Q: The target is a bacterial EthD domain-containing protein: MDDDVFLDRFSRGDLSGFAHLDHVRVVYLYTRRAGRDAAVELTRAGLRALTGRLGVPEKYHETMTVAWVQLVSARAAAEPGRDFTAFIDDNPRFQRKDLLEDYYSREVLFGAEARGRFVEPDLRPLPGVA

The starting design is a 79-residue minibinder: SAEEEREDRERRTYLFGLILEQAKADGVPVTPEEYEILFNALFNPDAMVDFLEDVSPALFEVMAKASQKSMAYWARKAQ

Modelled complex:
Amino acid sequence: MDDDVFLDRFSRGDLSGFAHLDHVRVVYLYTRRAGRDAAVELTRAGLRALTGRLGVPEKYHETMTVAWVQLVSARAAAEPGRDFTAFIDDNPRFQRKDLLEDYYSREVLFGAEARGRFVEPDLRPLPGVA
Amino acid sequence: SAEEEREDRERRTYLFGLILEQAKADGVPVTPEEYEILFNALFNPDAMVDFLEDVSPALFEVMAKASQKSMAYWARKAQ
Repeated sequence: MDDDVFLDRFSRGDLSGFAHLDHVRVVYLYTRRAGRDAAVELTRAGLRALTGRLGVPEKYHETMTVAWVQLVSARAAAEPGRDFTAFIDDNPRFQRKDLLEDYYSREVLFGAEARGRFVEPDLRPLPGVA
Repeated sequence: SAEEEREDRERRTYLFGLILEQAKADGVPVTPEEYEILFNALFNPDAMVDFLEDVSPALFEVMAKASQKSMAYWARKAQ
């Protein structure tokens, strides 16, 4: 799917599926086009639209949303702009669904506080935070 | 509150029934594994949105249709 079409559909909650790499792709593309802070806001809005459309608004997770943007944006800032396929090929660790568990214990990440608000990691600091 | 939790559980129960009904109407199979995934997603507050990768695209669209019907039902009931 073309990047412009993909982001347009994501922003309206109109994707017919949302795999892990679709999440990473959203974050990467928004970071490249609009920067980290906008990527947080745009990804949050799109994920809320998606979970709302599917009738599961409570599945939105604020800490995971913010943490993935911070991880991807820090890496993206450290290298030249490329398409998403090239970015992922050079950074295969982002293919891991459980990558955030390097930074958060499962108790913190899957606790009630982390879903509703951003909490700082308890195991290792997130990179690239100013 | 206990009242809000009861209302939320009623809404989730209704939605779950609509998903299964819509899947049957659309001829979309729901495997035993997918059934458990959907149940967990609706009734386990700790389940994450990443369950969406584990259901078929056809079942994903069934969920969207069922959700629209559920919202229309509750809007009429609140009238």

How does it sit?

A: All structures and binding outcomes here are computed, not measured. A binder loop supplies most of the interface: Met48 rests on target His61, Met64 and Phe110, and Leu52 on target Phe18, Leu50 and Leu54. The binder backbone at Ala41, Asn44 and Ala47 hydrogen-bonds to target Lys59, while Phe60, in the third helix, covers a patch around target Leu50. Each step is compared with the parent, the best design so far.

Q: How do A41Y and A47E rate together?

A: Neutral, most likely, so the parent stays. Binder Tyr41, in the second helix, adds packing on target Val56, but Glu47 loses the loop's backbone bond to target Lys59 at that position. The two effects may cancel.

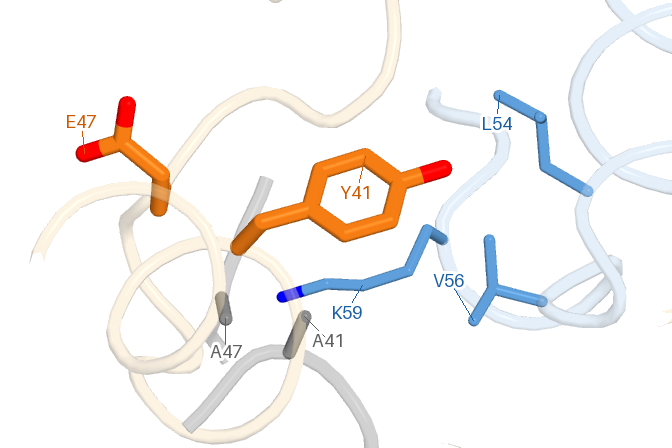
A41Y and A47E, with old side chains gray, new ones orange, and target Leu54, Val56 and Lys59 blue. In every panel, a dashed line is a polar contact in that particular model; the discussion ignores those that don't recur across predictions.

Q: Does F51D raise, lower or preserve binding?

A: It raises predicted binding greatly and is carried forward. In the binder loop, Phe51 lies against target Val56, whereas Asp51 forms a salt bridge with target Lys97. Binder Asp46 and Asp50 also gain contacts, with target Phe110 and His20 respectively. Shedding the bulky ring may let the loop settle better.

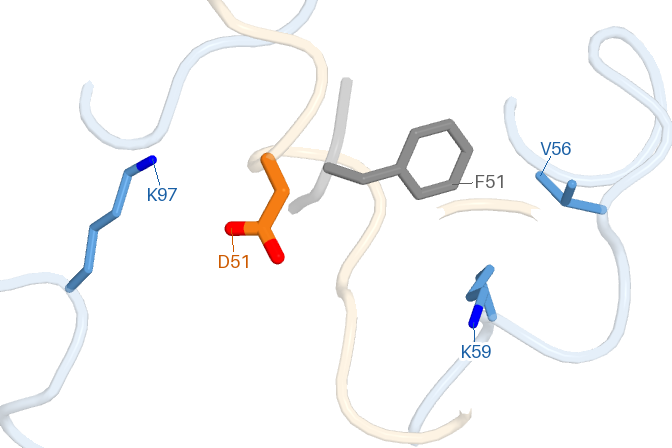
F51D with target Val56, Lys59 and Lys97.

Q: Is M48Q with D50E a favorable change?

A: Neither favorable nor harmful in the prediction, and neither is kept. In the loop, binder Gln48 retains target Met64 but loses His61. The longer Glu50 reaches a hydrogen bond with target His23, while binder Asp51 loses its salt bridge. It looks like an even trade.

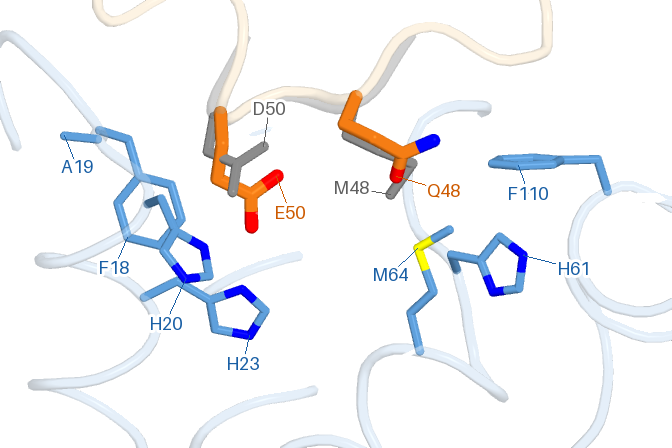
M48Q and D50E with target His20, His23, His61 and Met64.

Q: How would you rate E61D?

A: Probably neutral, so it is dropped. Binder Glu61, in the third helix, hydrogen-bonds to target Ser16 and pairs with target Arg53. The shorter aspartate keeps only the hydrogen bond, suggesting that the salt bridge adds little.

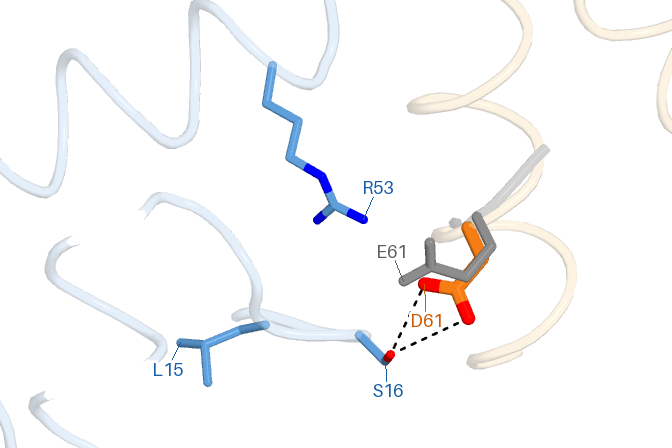
E61D with target Leu15, Ser16 and Arg53.

Q: What does A41F do to binding?

A: It raises modelled binding and joins the parent. Binder Phe41 keeps alanine's backbone bond and adds packing against target Val56 and Lys59. That nonpolar contact seems to outweigh the first helix's lost contacts with target Gly55 and Glu58. The similar tyrosine appears only alongside A47E, so its own effect is unknown.

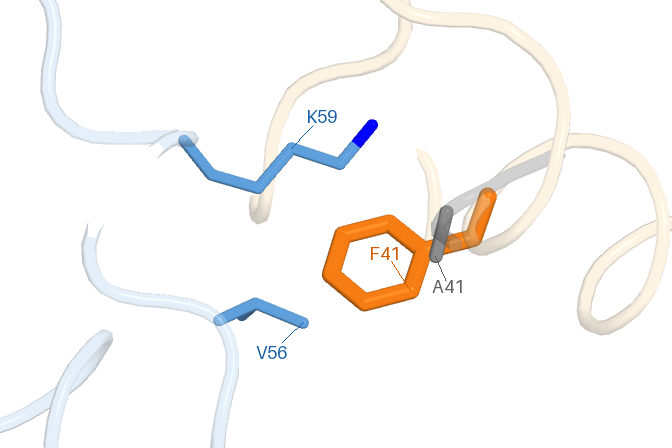
A41F with target Val56 and Lys59.

Q: Are P45D and P57Q favorable together?

A: They are predicted to be neutral, and the parent stands. Binder Asp45 bonds to target Arg115 just as proline does, through the loop backbone. Gln57, in the third helix, sits more snugly against target Ser16, without evident benefit.

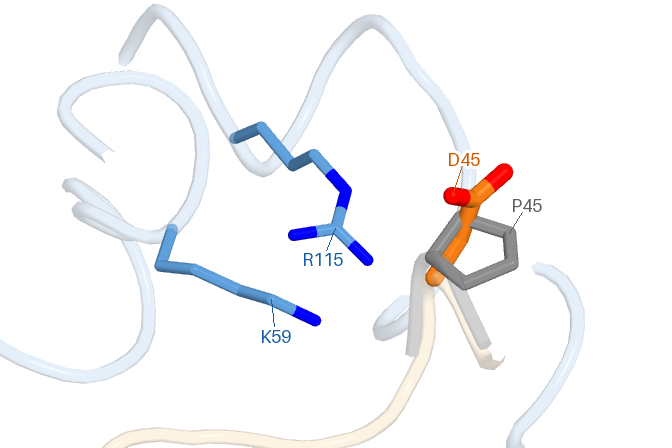
P45D with target Lys59 and Arg115.

Q: How do V49W and P57L rate?

A: Very harmful, most likely, and both are discarded. Binder Val49 nestles among target Phe18, Leu50 and Leu54, while tryptophan trades both leucines for target Thr51 and Lys59. Binder Leu57, like proline, only grazes the target. An oversized ring in the loop is a plausible cause, though neither replacement is isolated.

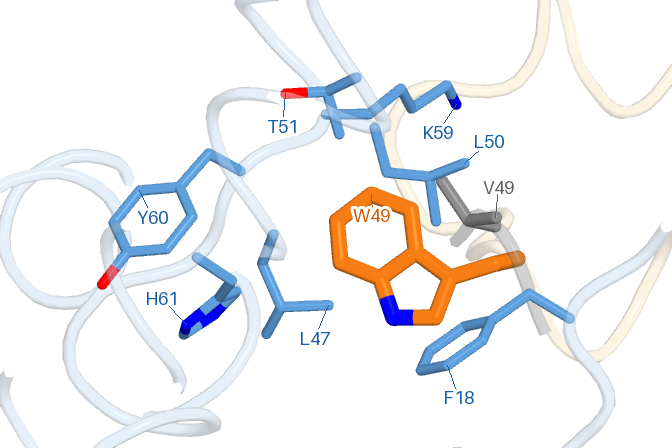
V49W with target Phe18, Leu50, Thr51 and Lys59.

Q: Does F41S raise, lower or preserve binding?

A: It lowers predicted binding, so Phe41 stays. Binder Ser41 holds the backbone bond to target Lys59 but loses the packing on that residue and Val56. This supports the idea that the ring itself contributes.

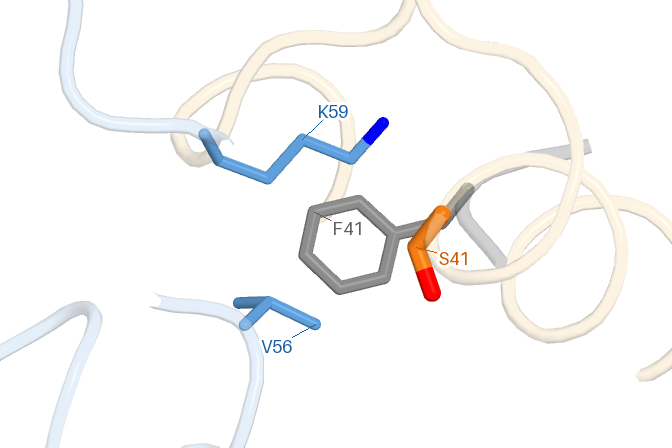
F41S with target Val56 and Lys59.

Q: Could you say whether E61R is favorable?

A: It is computed to be neutral and is not adopted. Binder Glu61 hydrogen-bonds to target Ser16, which arginine merely brushes. Since even a charge reversal is tolerated, this position seems to matter little.

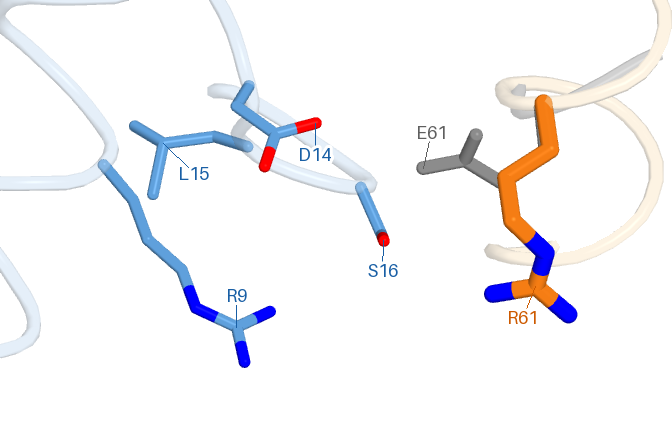
E61R with target Arg9, Asp14, Leu15 and Ser16.

Q: What is the rating for D46R with Q68N?

A: Neutral, most likely, leaving the parent unchanged. Binder Arg46 keeps the loop's contact with target Phe110, though it brings a positive charge near target Arg106. In the third helix, Asn68 gives up glutamine's faint contact with target Arg53. Together they show no clear cost.

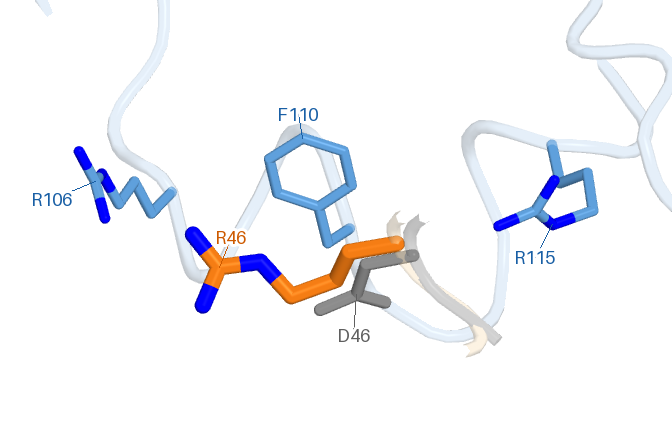
D46R with target Arg106, Phe110 and Arg115.

Q: How does L52F affect binding?

A: It lowers predicted binding sharply and is rejected. In this parent, binder Leu52 only skims target Leu54. Phe52 makes a backbone hydrogen bond with target Phe18, but binder Val49 loses its hold on target Phe18 and Leu54, and Asp50 its backbone bond to target Lys97. The ring appears to rearrange the loop at its neighbors' expense.

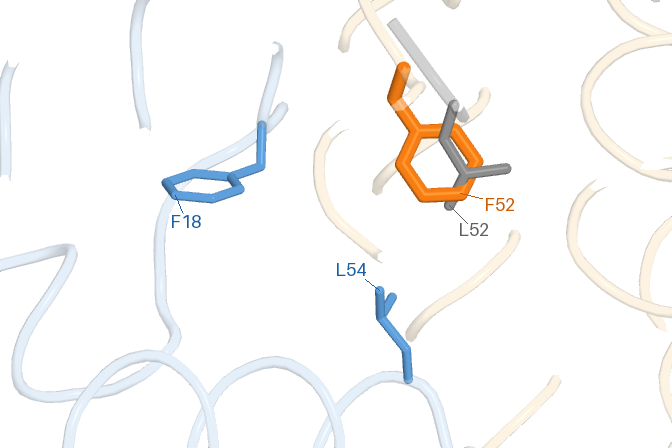
L52F with target Phe18 and Leu54.

Q: Is F60R a favorable replacement?

A: No, it is predicted to be strongly unfavorable, so Phe60 remains. The binder's ring covers target Ser16, Gly17, Leu50 and Leu54. Arginine turns instead to target Leu15 and Phe18, bonding to the Leu15 backbone. A charged side chain is probably poor cover for the hydrophobic patch it leaves.

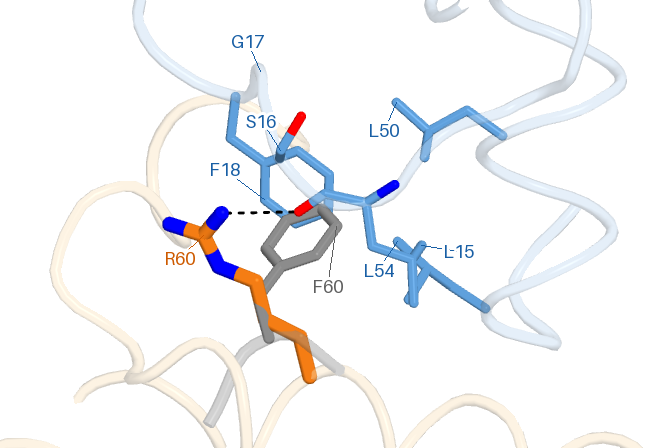
F60R with target Leu15, Phe18, Leu50 and Leu54.

Q: How does V49I rate?

A: Probably neutral, and valine stays. Binder Ile49 keeps target Phe18 and exchanges target Leu50 and Leu54 for Thr51. Losing those leucine contacts is thus not necessarily costly, and a modestly larger branched side chain seems to fit.

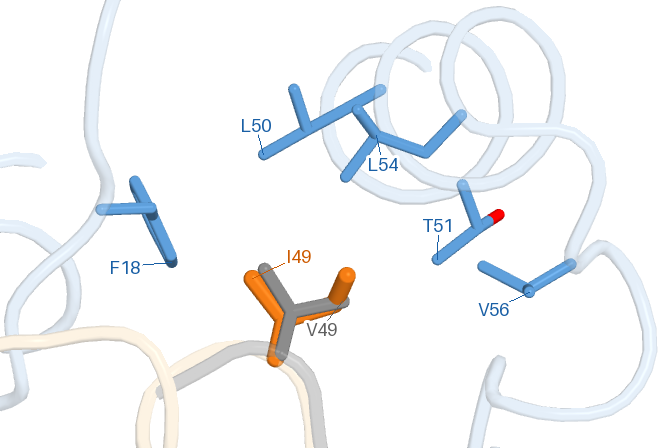
V49I with target Phe18, Leu50, Thr51 and Leu54.

Q: Do F41L and L52R raise, lower or preserve binding?

A: They lower expected binding greatly, and neither is kept. Binder Leu41 lies on target Leu54 and Val56, losing the ring's packing on Lys59. Arg52 replaces leucine's light touch with hydrogen bonds to the target backbone at Leu15, Ser16 and Phe18. Meanwhile, the loop loses contacts with target Phe110 and Arg115, and binder Val49 leaves target Phe18. Loop displacement may again be responsible, but either replacement could contribute.

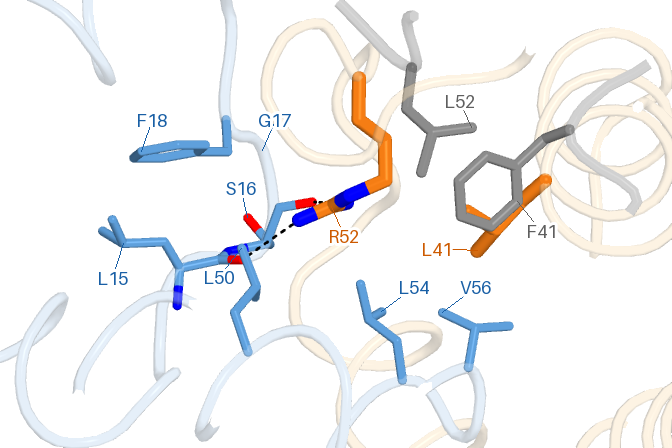
F41L and L52R with target Leu15, Ser16, Phe18, Leu54 and Val56.

Q: Would D51V be favorable?

A: Neither favorable nor harmful, by prediction, so Asp51 stays. Binder Val51 loses the salt bridge to target Lys97 and makes no lasting contact. The gain from F51D therefore probably owes more to removing phenylalanine than to adding charge.

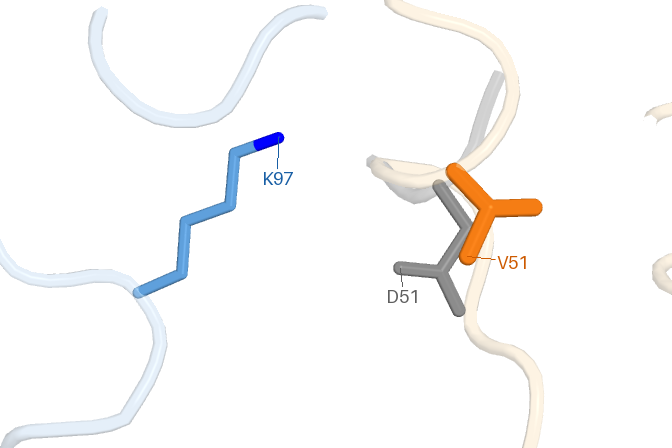
D51V with target Lys97.

Q: How do R12H and S67G rate together?

A: Beneficial, most likely, and both are carried forward. In the binder's first helix, Arg12 has no stable contact, whereas His12 rests against target Glu58 and hydrogen-bonds to it. In the third, Gly67 loses serine's bond to the target Arg53 backbone and most of its contact with Leu54, while binder Gln68 gains a bond to the target Gly52 backbone. Neither replacement can be credited alone.

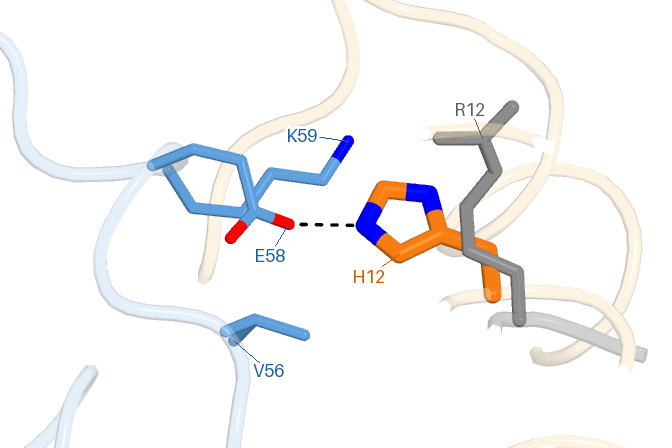
R12H with target Val56, Glu58 and Lys59.

Q: Which design ranks best overall?

A: The one carrying R12H, A41F, F51D and S67G, which has a confidently modelled interface and is predicted to bind far better than the start: SAEEEREDRERHTYLFGLILEQAKADGVPVTPEEYEILFNFLFNPDAMVDDLEDVSPALFEVMAKAGQKSMAYWARKAQ

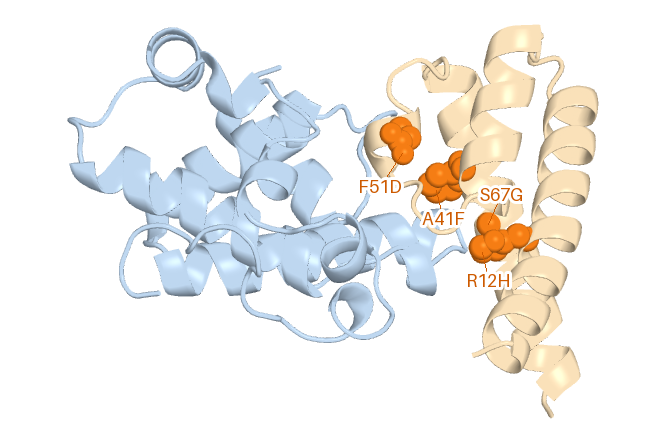
The final complex, with the target pale blue, the binder pale orange and side chains that differ from the start as orange spheres.

Q: What does this target want from a binder?

A: The predictions favor nonpolar cover for target Phe18, Leu50 and Leu54, shared between binder Phe60 and a valine or isoleucine at 49. They also favor binder Phe41 against target Val56 and Lys59, beside a loop whose backbone bonds to target Lys59 and Arg115. That loop does best with leucine at 52 and a small residue, aspartate or valine, at 51. Binder His12 and Gly67 help as a pair, and position 61 accepts either charge.

They disfavor phenylalanine at binder position 51 or 52, arginine at 60 and serine at 41. Tryptophan at 49 and arginine at 52 are also suspect, though seen only in paired replacements. Extra hydrogen bonds appear to be poor compensation for disturbing the loop's fit or its hydrophobic packing.